# A minibinder against an Enterobacteriaceae outer membrane protein

The starting design was a helical minibinder of 68 residues, modelled with its first helix lying across loops and strands of the target, an outer membrane protein from Enterobacteriaceae.

Target sequence: MNRTSPHYFRPLSTFLIDICLDICPPVMAAFTTNVIGVVNDETVDGVQKVDERGTTNNTHIINHGQQEVYGGISNSSIIETGGEQLVSIHADINGQANNTTINGGRQSIEYGGISTGTIIESGNQYVHKGGTSNDTTN

Starting design: QREARIRRERILIKAFRYLDENPIDIDVPDEFIENLENFEEIFLEFVKSNSNSPKAIAFYEYVLKLLQ

This is the structural model for those sequences.
């Protein structure tokens, strides 16, 4: 029995181009930023590095964005679904995340990372060996 | 040196993350991981005393790979 699949032939020949044009995602440039000094009210969908030179306030982490708090300080970040905050030591300086809200995303407290006052609305906090989590509210 | 310290810190972060993602049935002393200079010697002694723990051996093989 020899039957041509209609789904393969029809979508490709007639309307698949229109669907690809309508749903073609924008070119996603994974921007990496290095925070020096104080940065406020940023929205992060790439990589934001916060080492010992940097402090962030009110960062909104979305859409597969990452805030890497490696020896720096992050205050009042919000982690949405797909977002991640990583907190760890860097150059002998403990990274700190204060008053983070997890709203569907993930906070990972790694070796030498310190989290204080995290609120989990939804999503997960992971505290790895050598990490410290204080006053987490679920 | 700062660069060597940072490299050591990154190895420790990865090793401890591996342990949390791959639980093993024995305690791994922190001193094994923190003493990276002698890790091969410490690994050989660990295998000799814990030969019935394939997961622990796998963890130490992972750390040896990071050191290379």
């Amino acid at each position: 029995m020899n039957r041509t699949s209609p789904h393969y032939f029809r979508p490709l020949s007639t309307f698949l181009i229109d669907i690809c044009l309508d749903i073609c995602p924008p070119v996603m440039a994974a921007f990496t930023t290095n925070v020096i000094g104080v940065v406020n009210d940023e929205t992060v969908d790439g990589v934001q590095k916060v080492d010992e030179r940097g402090t962030t306030n009110n960062t909104h982490i979305i859409n597969h964005g990452q805030q890497e708090v490696y020896g720096g300080i992050s205050n009042s970040s919000i982690i949405e679904t797909g977002g991640e905050q990583l907190v760890s030591i860097h150059a002998d300086i403990n990274g700190q995340a204060n008053n983070t809200t997890i709203n569907g995303g993930r906070q990972s407290i790694e070796y030498g990372g310190i989290s204080t006052g995290t609120i989990i609305e939804s999503g997960n906090q992971y505290v790895h060996k050598g990490g410290t989590s204080n006053d987490t509210t679920n | 040196q700062r660069e060597a310290r940072i490299r050591r810190e990154r190895i420790l972060i990865k090793a401890f993350r591996y342990l949390d993602e791959n639980p093993i049935d024995i305690d791994v002393p922190d001193e094994f991981i923190e003493n990276l200079e002698n890790f091969e010697e410490i690994f050989l002694e660990f295998v000799k005393s814990n030969s019935n723990s394939p997961k622990a051996i796998a963890f130490y093989e992972y750390v040896l790979k990071l050191l290379q």

Early in helix 1, binder R2 and R5 formed salt bridges with target E52 and D92, while binder R5, I6 and E9 gathered around the target's I89–D92 stretch. Midway along, binder L12 and F16 met target Y111, and binder I13 rested against target S88 and E110. Farther on, binder R17 and D20 reached the patch formed by target E110, H128 and K129. From helix 2, D30 paired with target K129.

Every structure here, and every gain, loss or neutral effect, was a computational estimate rather than a measurement. Each mutant was built from and compared with the best design so far, called the reference.

## The end of helix 1 and its surroundings

D20G removed an aspartate that lay against target H128 and hydrogen-bonded to it and to the backbone of target K129. Carrying this change, the binder was predicted to attach far less firmly, and the starting design remained the reference. The mutant could not be placed reliably, suggesting that this sequence depended on the aspartate's contacts or on its support of the helix.

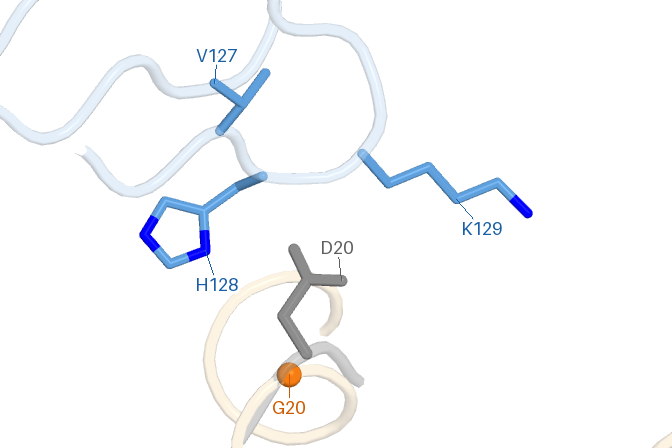
D20G laid onto the reference pose, with the old side chain in gray, the new residue in orange and target V127, H128 and K129 in blue. Only one of the repeated predictions is pictured each time, with dashes for its possible hydrogen bonds; a bond that most other predictions lack is treated as absent in the text.

R17T+A58E+K65S replaced an arginine that paired with target E110 and touched target H128, plus two helix 4 residues without lasting target contacts. As a result, predicted affinity increased, and the mutant became the reference. T17 hydrogen-bonded to E110 and still touched H128. Among other shifts, binder R10 gained hydrogen bonds to target S88 and I89, and binder I13 replaced L12 against target Y111. The shorter threonine may have let the helix settle closer, though its effect was not isolated.

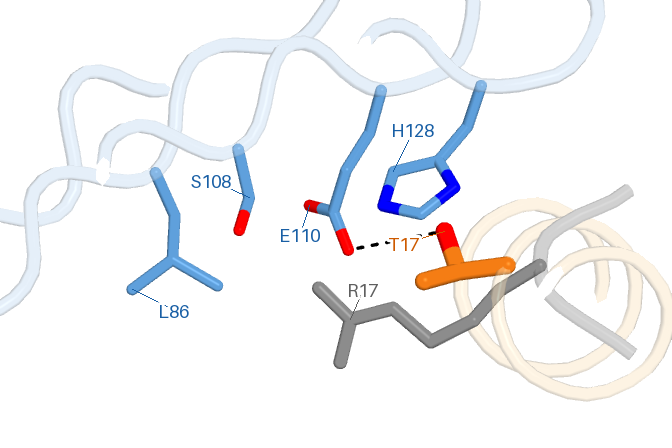
R17T with target L86, S108, E110 and H128.

P23D altered a binder loop residue that had no regular partner on the target. What it did in the model was boost binding, so it was kept. D23 found no partner either, but binder R5 and E9 regained contacts with target D92, while binder K14 and T17 lost their bonds to target E110. These distant shifts did not clearly explain the gain.

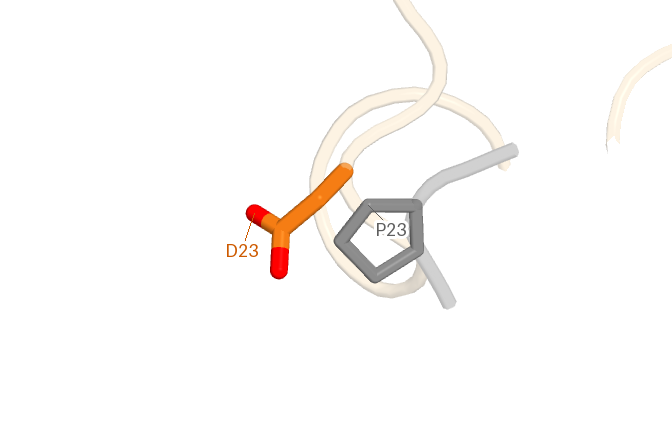
P23D, with no target residue near enough to be drawn.

## The target's I89–D92 stretch

E9S shortened a glutamate that lay along target I89, H90 and A91 and hydrogen-bonded to the backbone of A91 and D92, close to the negative charge of D92. Computed binding after the change was about on par with that of the reference, and E9 stayed. Serine kept the backbone bonds but lost the packing against A91, and several contacts shifted elsewhere. Relief of charge repulsion may have offset the lost packing.

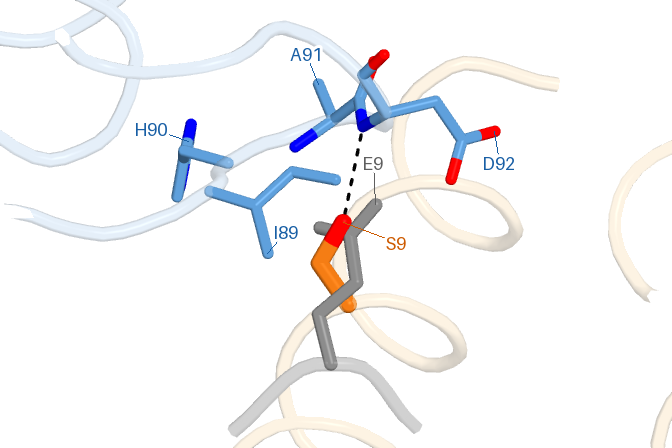
E9S with target I89, H90, A91 and D92.

R5V+E9R+I33V changed the same glutamate along with R5, which touched target A91 and D92, and I33, which touched target Y111. With these changes the binder was expected to attach much less firmly, and none was kept. No dependable pose emerged. Although opposite in charge to D92, arginine cannot accept hydrogen bonds from backbone amides as glutamate and serine can, which was one possible cause.

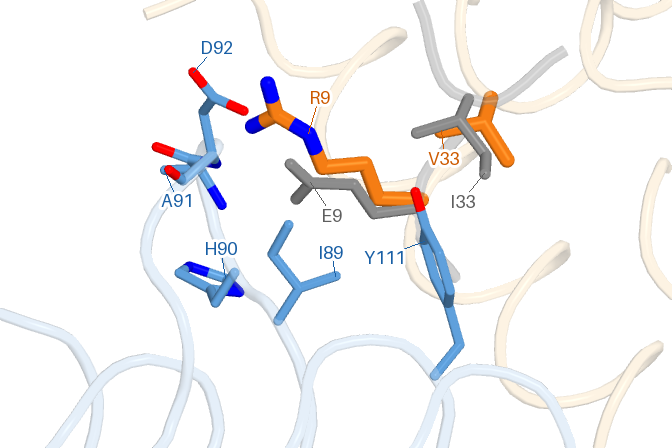
E9R+I33V laid onto the reference pose, with target I89–D92 and Y111.

## The H128–K129 loop and the binder's body

D20G was tried again, now alongside T17 and D23, where the aspartate still touched and hydrogen-bonded to target H128 but no longer bonded to target K129. This time computed affinity increased, and the mutant became the reference. G20 only grazed H128, while binder D27 gained a salt bridge with K129. Glycine may have let the following loop adjust. The opposite results of the same change showed that its predicted effect depended on the surrounding sequence.

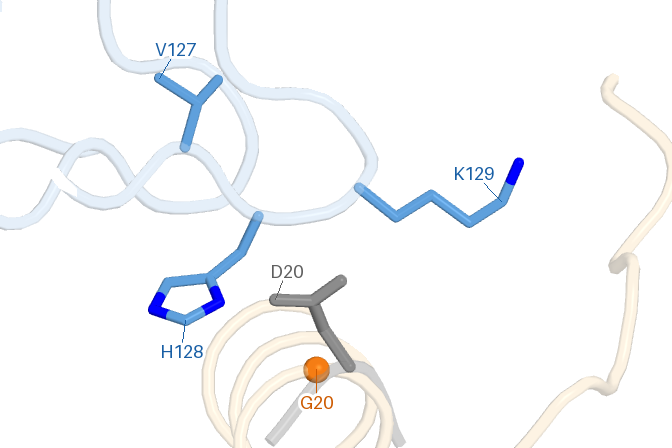
D20G with target V127, H128 and K129.

S49K put a positive charge on helix 3, where the serine made no sustained target contact. It basically left predicted binding as it was and was not adopted. K49 also stayed off the target. The bridge from binder D27 to target K129 disappeared, suggesting that it had contributed little.

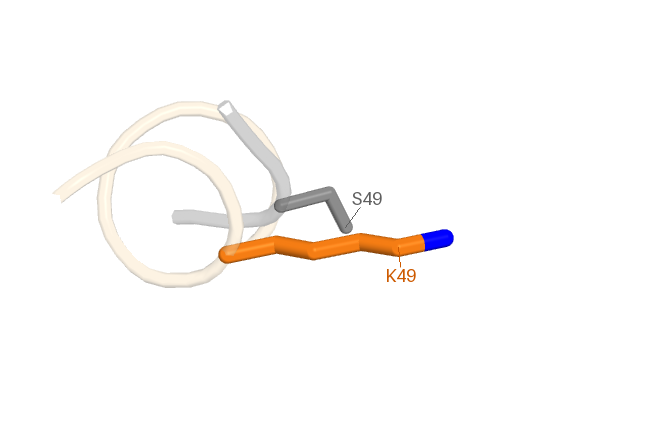
S49K, with no target residue within drawing range.

## Helix 2 and the A91–D92 backbone

E9L+I33M replaced the glutamate bonded to the backbone of target A91 and D92 and the isoleucine resting on target Y111. Modelled binding afterward was far worse than that of the reference, which was retained. The mutant had no well-defined placement. Leucine's side chain cannot hydrogen-bond, a plausible cause, although the more flexible methionine may also have mattered.

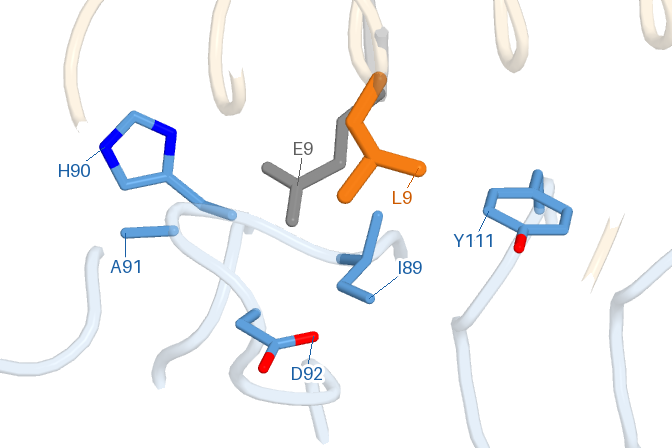
E9L laid onto the reference pose, with target I89–D92 and Y111.

F32L+S49K+I57K changed residues in helices 2, 3 and 4, none in steady contact with the target. Carrying all three, the binder was predicted to attach more firmly, and it became the reference. The new side chains stayed off the target and binder D27 lost its bridge to target K129, so the contacts did not explain the gain. Since S49K alone had been neutral, the other changes or the combination probably mattered.

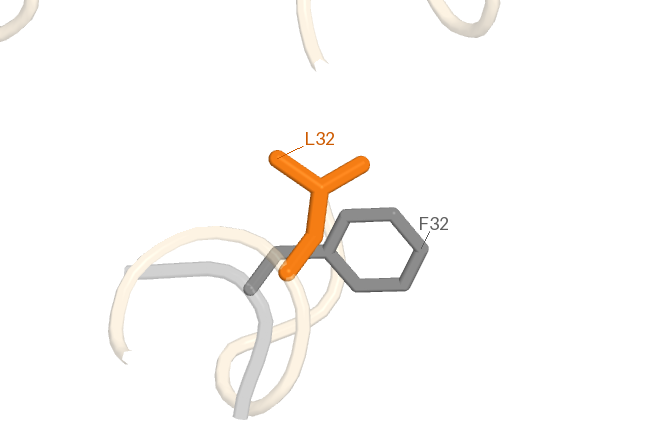
F32L, with no target residue close enough to show.

## The face toward D92, E110 and Y111

R5Y+R10H+F16L altered R5, which paired with target D92, R10, which brushed target Y70, and F16, which lay against target Y111 and K129. As a result, predicted affinity fell steeply, and the mutant was dropped. No trustworthy pose remained. Losing a salt bridge and an aromatic contact together could have accounted for this, but their shares were unknown.

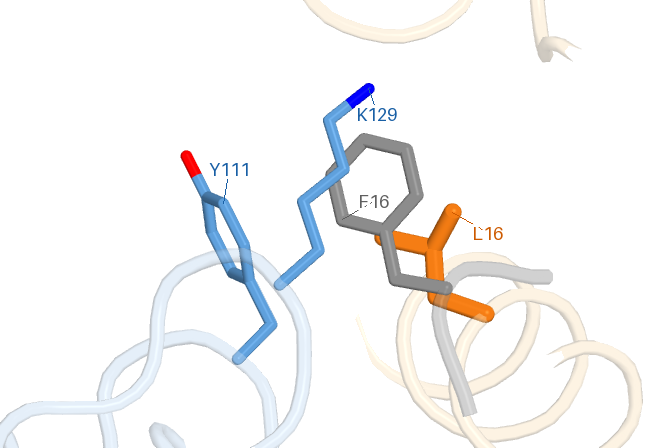
F16L with target Y111 and K129.

F16T changed only the phenylalanine lying against target Y111 and K129. Its computed effect was to reduce binding, so F16 stayed. Threonine still touched K129, and binder D27 paired with that lysine again, but both T16 and binder I13 were out of contact with Y111. A broad ring probably spanned the tyrosine and the lysine's hydrocarbon chain in a way that a small side chain could not.

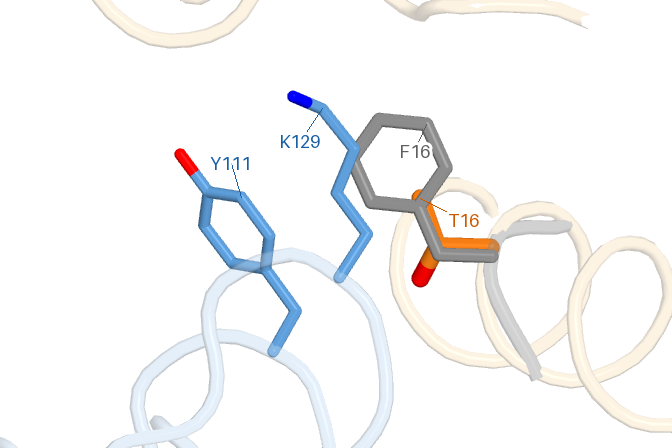
F16T with target Y111 and K129.

R5K+L12M made conservative swaps of the arginine paired with target D92 and the leucine that was again touching target Y111. Predicted binding afterward was worse than that of the reference, and neither was kept. K5 preserved the salt bridge and also leaned on D92, while M12 still met Y111. The contacts offered no clear reason for the loss.

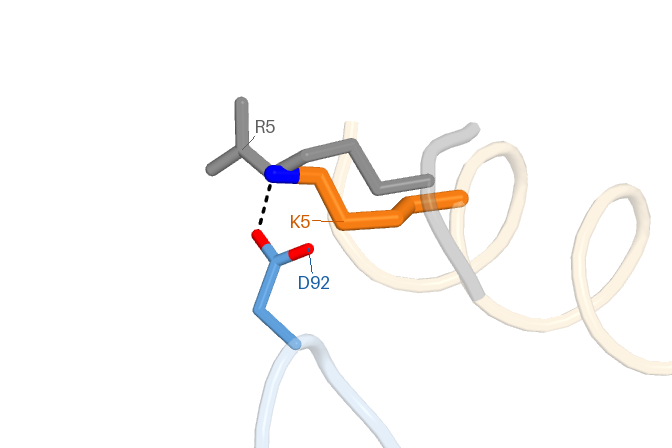
R5K with target D92.

E9Y+T17Y put tyrosines in place of the glutamate bonded to the target's A91–D92 backbone and the threonine touching target H128. Carrying both, the binder was expected to hold far less firmly, and the reference stood. Its position on the target became uncertain. Either bulky ring might have kept helix 1 from seating.

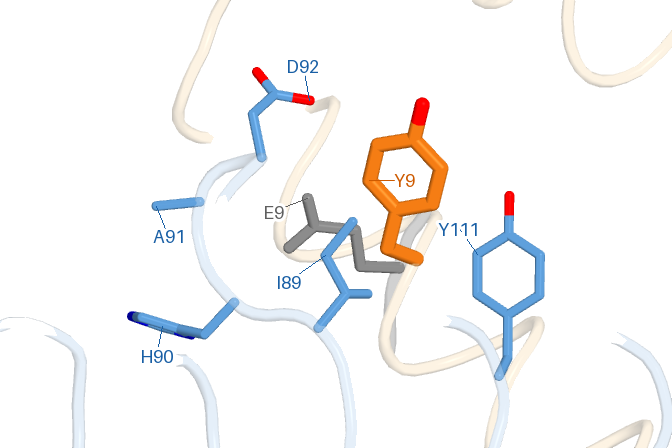
E9Y laid onto the reference pose, with target I89–D92 and Y111.

F16Y+T17R+G20D added a hydroxyl to the ring against target Y111 and K129, and restored the starting residues at T17, which touched target H128, and G20, which only skimmed it. As a result, modelled affinity decreased greatly, and the changes were discarded. Yet Y16 kept the ring's contacts, R17 paired with target E110, and D20 hydrogen-bonded to H128. These contacts did not explain the drop, though it agreed with the earlier gains of mutants that brought in T17 and then G20.

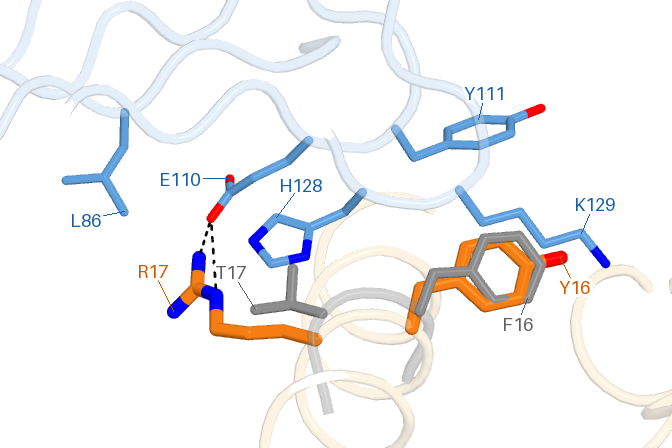
F16Y+T17R with target L86, E110, Y111, H128 and K129.

I33L exchanged the helix 2 isoleucine resting on target Y111 for its isomer. What this did was reduce predicted binding, and I33 was retained. Leucine made only glancing contact with Y111. With size and hydrophobicity nearly unchanged, the shape of the side chain was the likely difference.

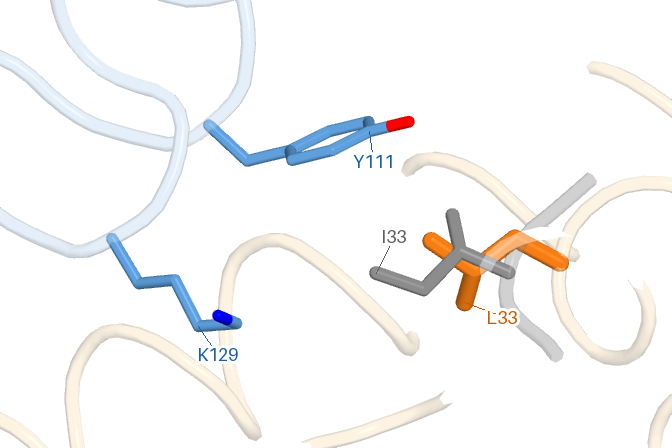
I33L with target Y111 and K129.

R5Y+E9A+L12F changed the arginine paired with target D92, the glutamate bonded to the neighboring target backbone, and the leucine against target Y111. Computed binding was far below that of the reference, so nothing carried forward. No credible pose was found. The loss of polar contacts around D92 was a reasonable explanation, with crowding by the new rings also possible.

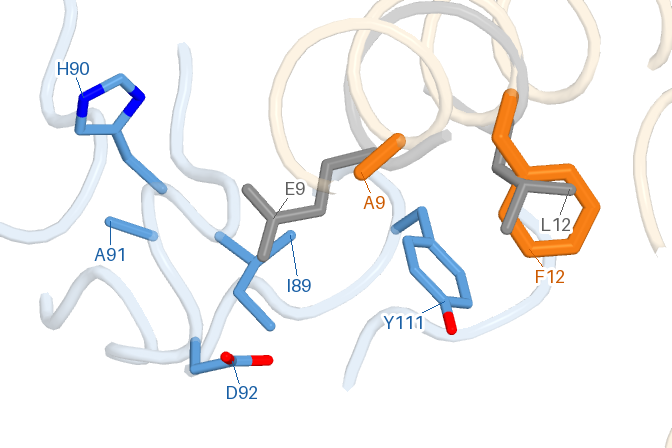
E9A+L12F laid onto the reference pose, with target I89–D92 and Y111.

## The rim at Y70, K129 and E52, and the contacts beside it

R10H+N38G replaced an arginine in faint contact with target Y70 and a loop asparagine without a stable target partner. With this pair, the binder was predicted to attach more firmly, and it became the reference. Neither new residue engaged the target consistently, but binder T17 regained its hydrogen bond to target E110. An indirect adjustment of the pose seemed possible, and either change could have caused it.

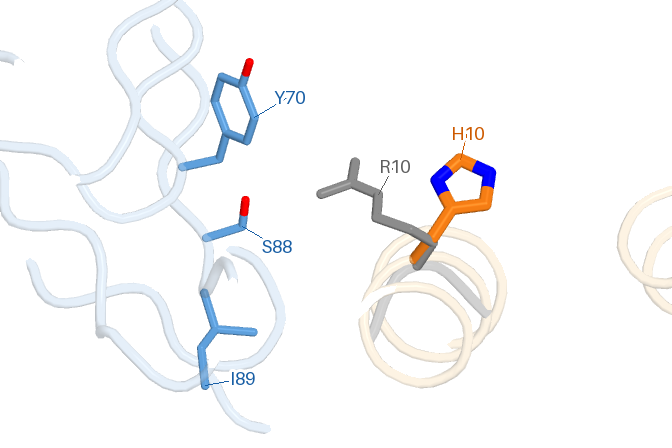
R10H with target Y70, S88 and I89.

F16E+V28K+D30F changed three binder residues around target K129. F16 lay against it and target Y111, V28 hydrogen-bonded to it through the binder backbone, and D30 scarcely reached it. As a result of the changes, predicted affinity dropped sharply, and the reference was kept. The mutant had no reliable pose. Glutamate probably suited the tyrosine's surface poorly, and K28 may have repelled the target lysine.

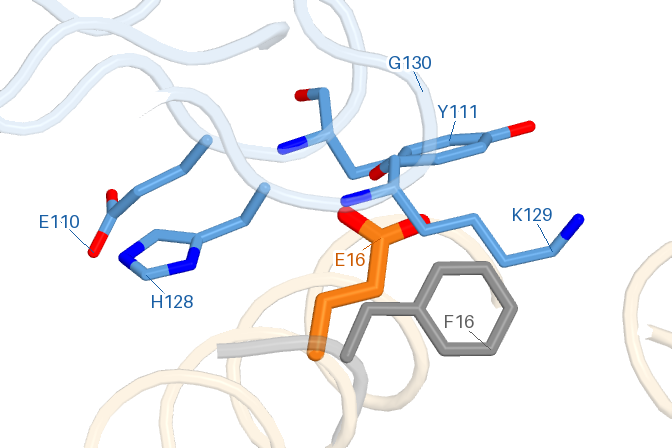
F16E laid onto the reference pose, with target E110, Y111, H128, K129 and G130.

R2K+E9A replaced the arginine paired with target E52 and the glutamate that touched target I89 and H90 and bonded to the A91–D92 backbone. The modelled effect was to reduce binding greatly, and the pair was rejected. The binder could not be positioned with confidence. Since lysine kept the positive charge, the missing hydrogen bonds at position 9 were the likelier cause, although E9A was never tried alone.

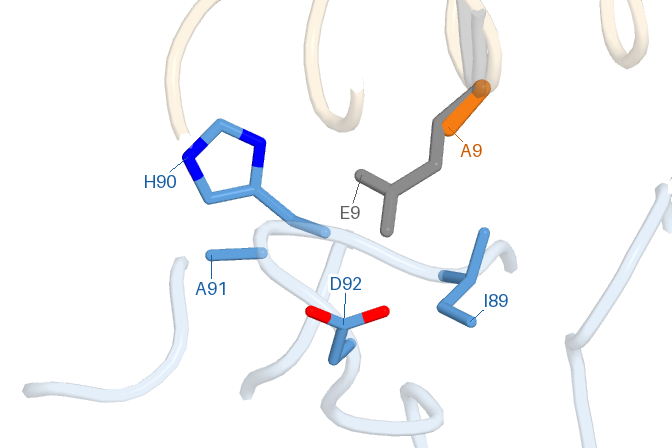
E9A laid onto the reference pose, with target I89, H90, A91 and D92.

## The whole interface

The best design overall was the reference established by R10H+N38G, and it was predicted to bind far better than the start. In full, it carried R10H+R17T+D20G+P23D+F32L+N38G+S49K+I57K+A58E+K65S, and its interface was modelled with confidence.

Final design: QREARIRREHILIKAFTYLGENDIDIDVPDELIENLEGFEEIFLEFVKKNSNSPKAKEFYEYVLSLLQ

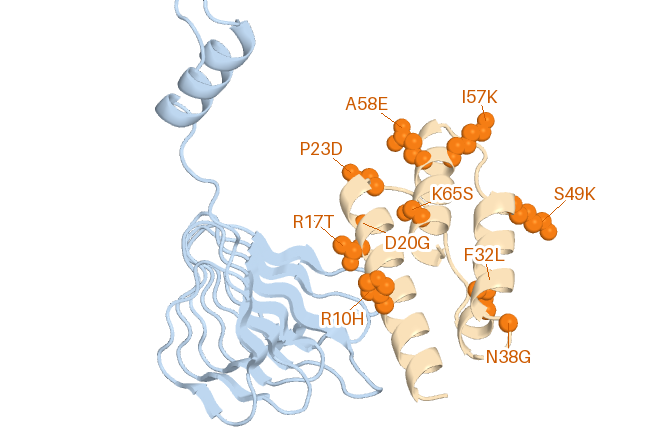
The final complex, with the target in pale blue, the binder in pale orange and side chains that differ from the start as orange spheres.

The predictions favored a helix with polar contacts at both ends and a hydrophobic middle around target Y111. Binder L12, I13, F16 and I33 formed that middle. Single changes gave the clearest evidence there, favoring the aromatic phenylalanine over threonine at position 16 and isoleucine over leucine at 33.

At one end, the target's A91–D92 backbone appeared to want a hydrogen-bond acceptor of modest bulk at binder position 9, either glutamate or serine. Every mutant with alanine, leucine, arginine or tyrosine there fared far worse, though each included other changes. Binder arginines 2 and 5 matched target E52 and D92, and no mutant replacing either did as well, even with lysine.

At the other end, the predictions favored small residues near target H128, with threonine at binder position 17 also bonding to target E110. Glycine at 20 helped only after other changes were in place. Binder E21 paired with target R106, and the backbone of binder V28 bonded to target K129.

The predictions argued against stripping polar contacts from around target D92, reshaping the side chains against target Y111, or assuming that an added salt bridge meant tighter binding. They favored leaving those central contacts intact while varying the binder's rim, loops and body.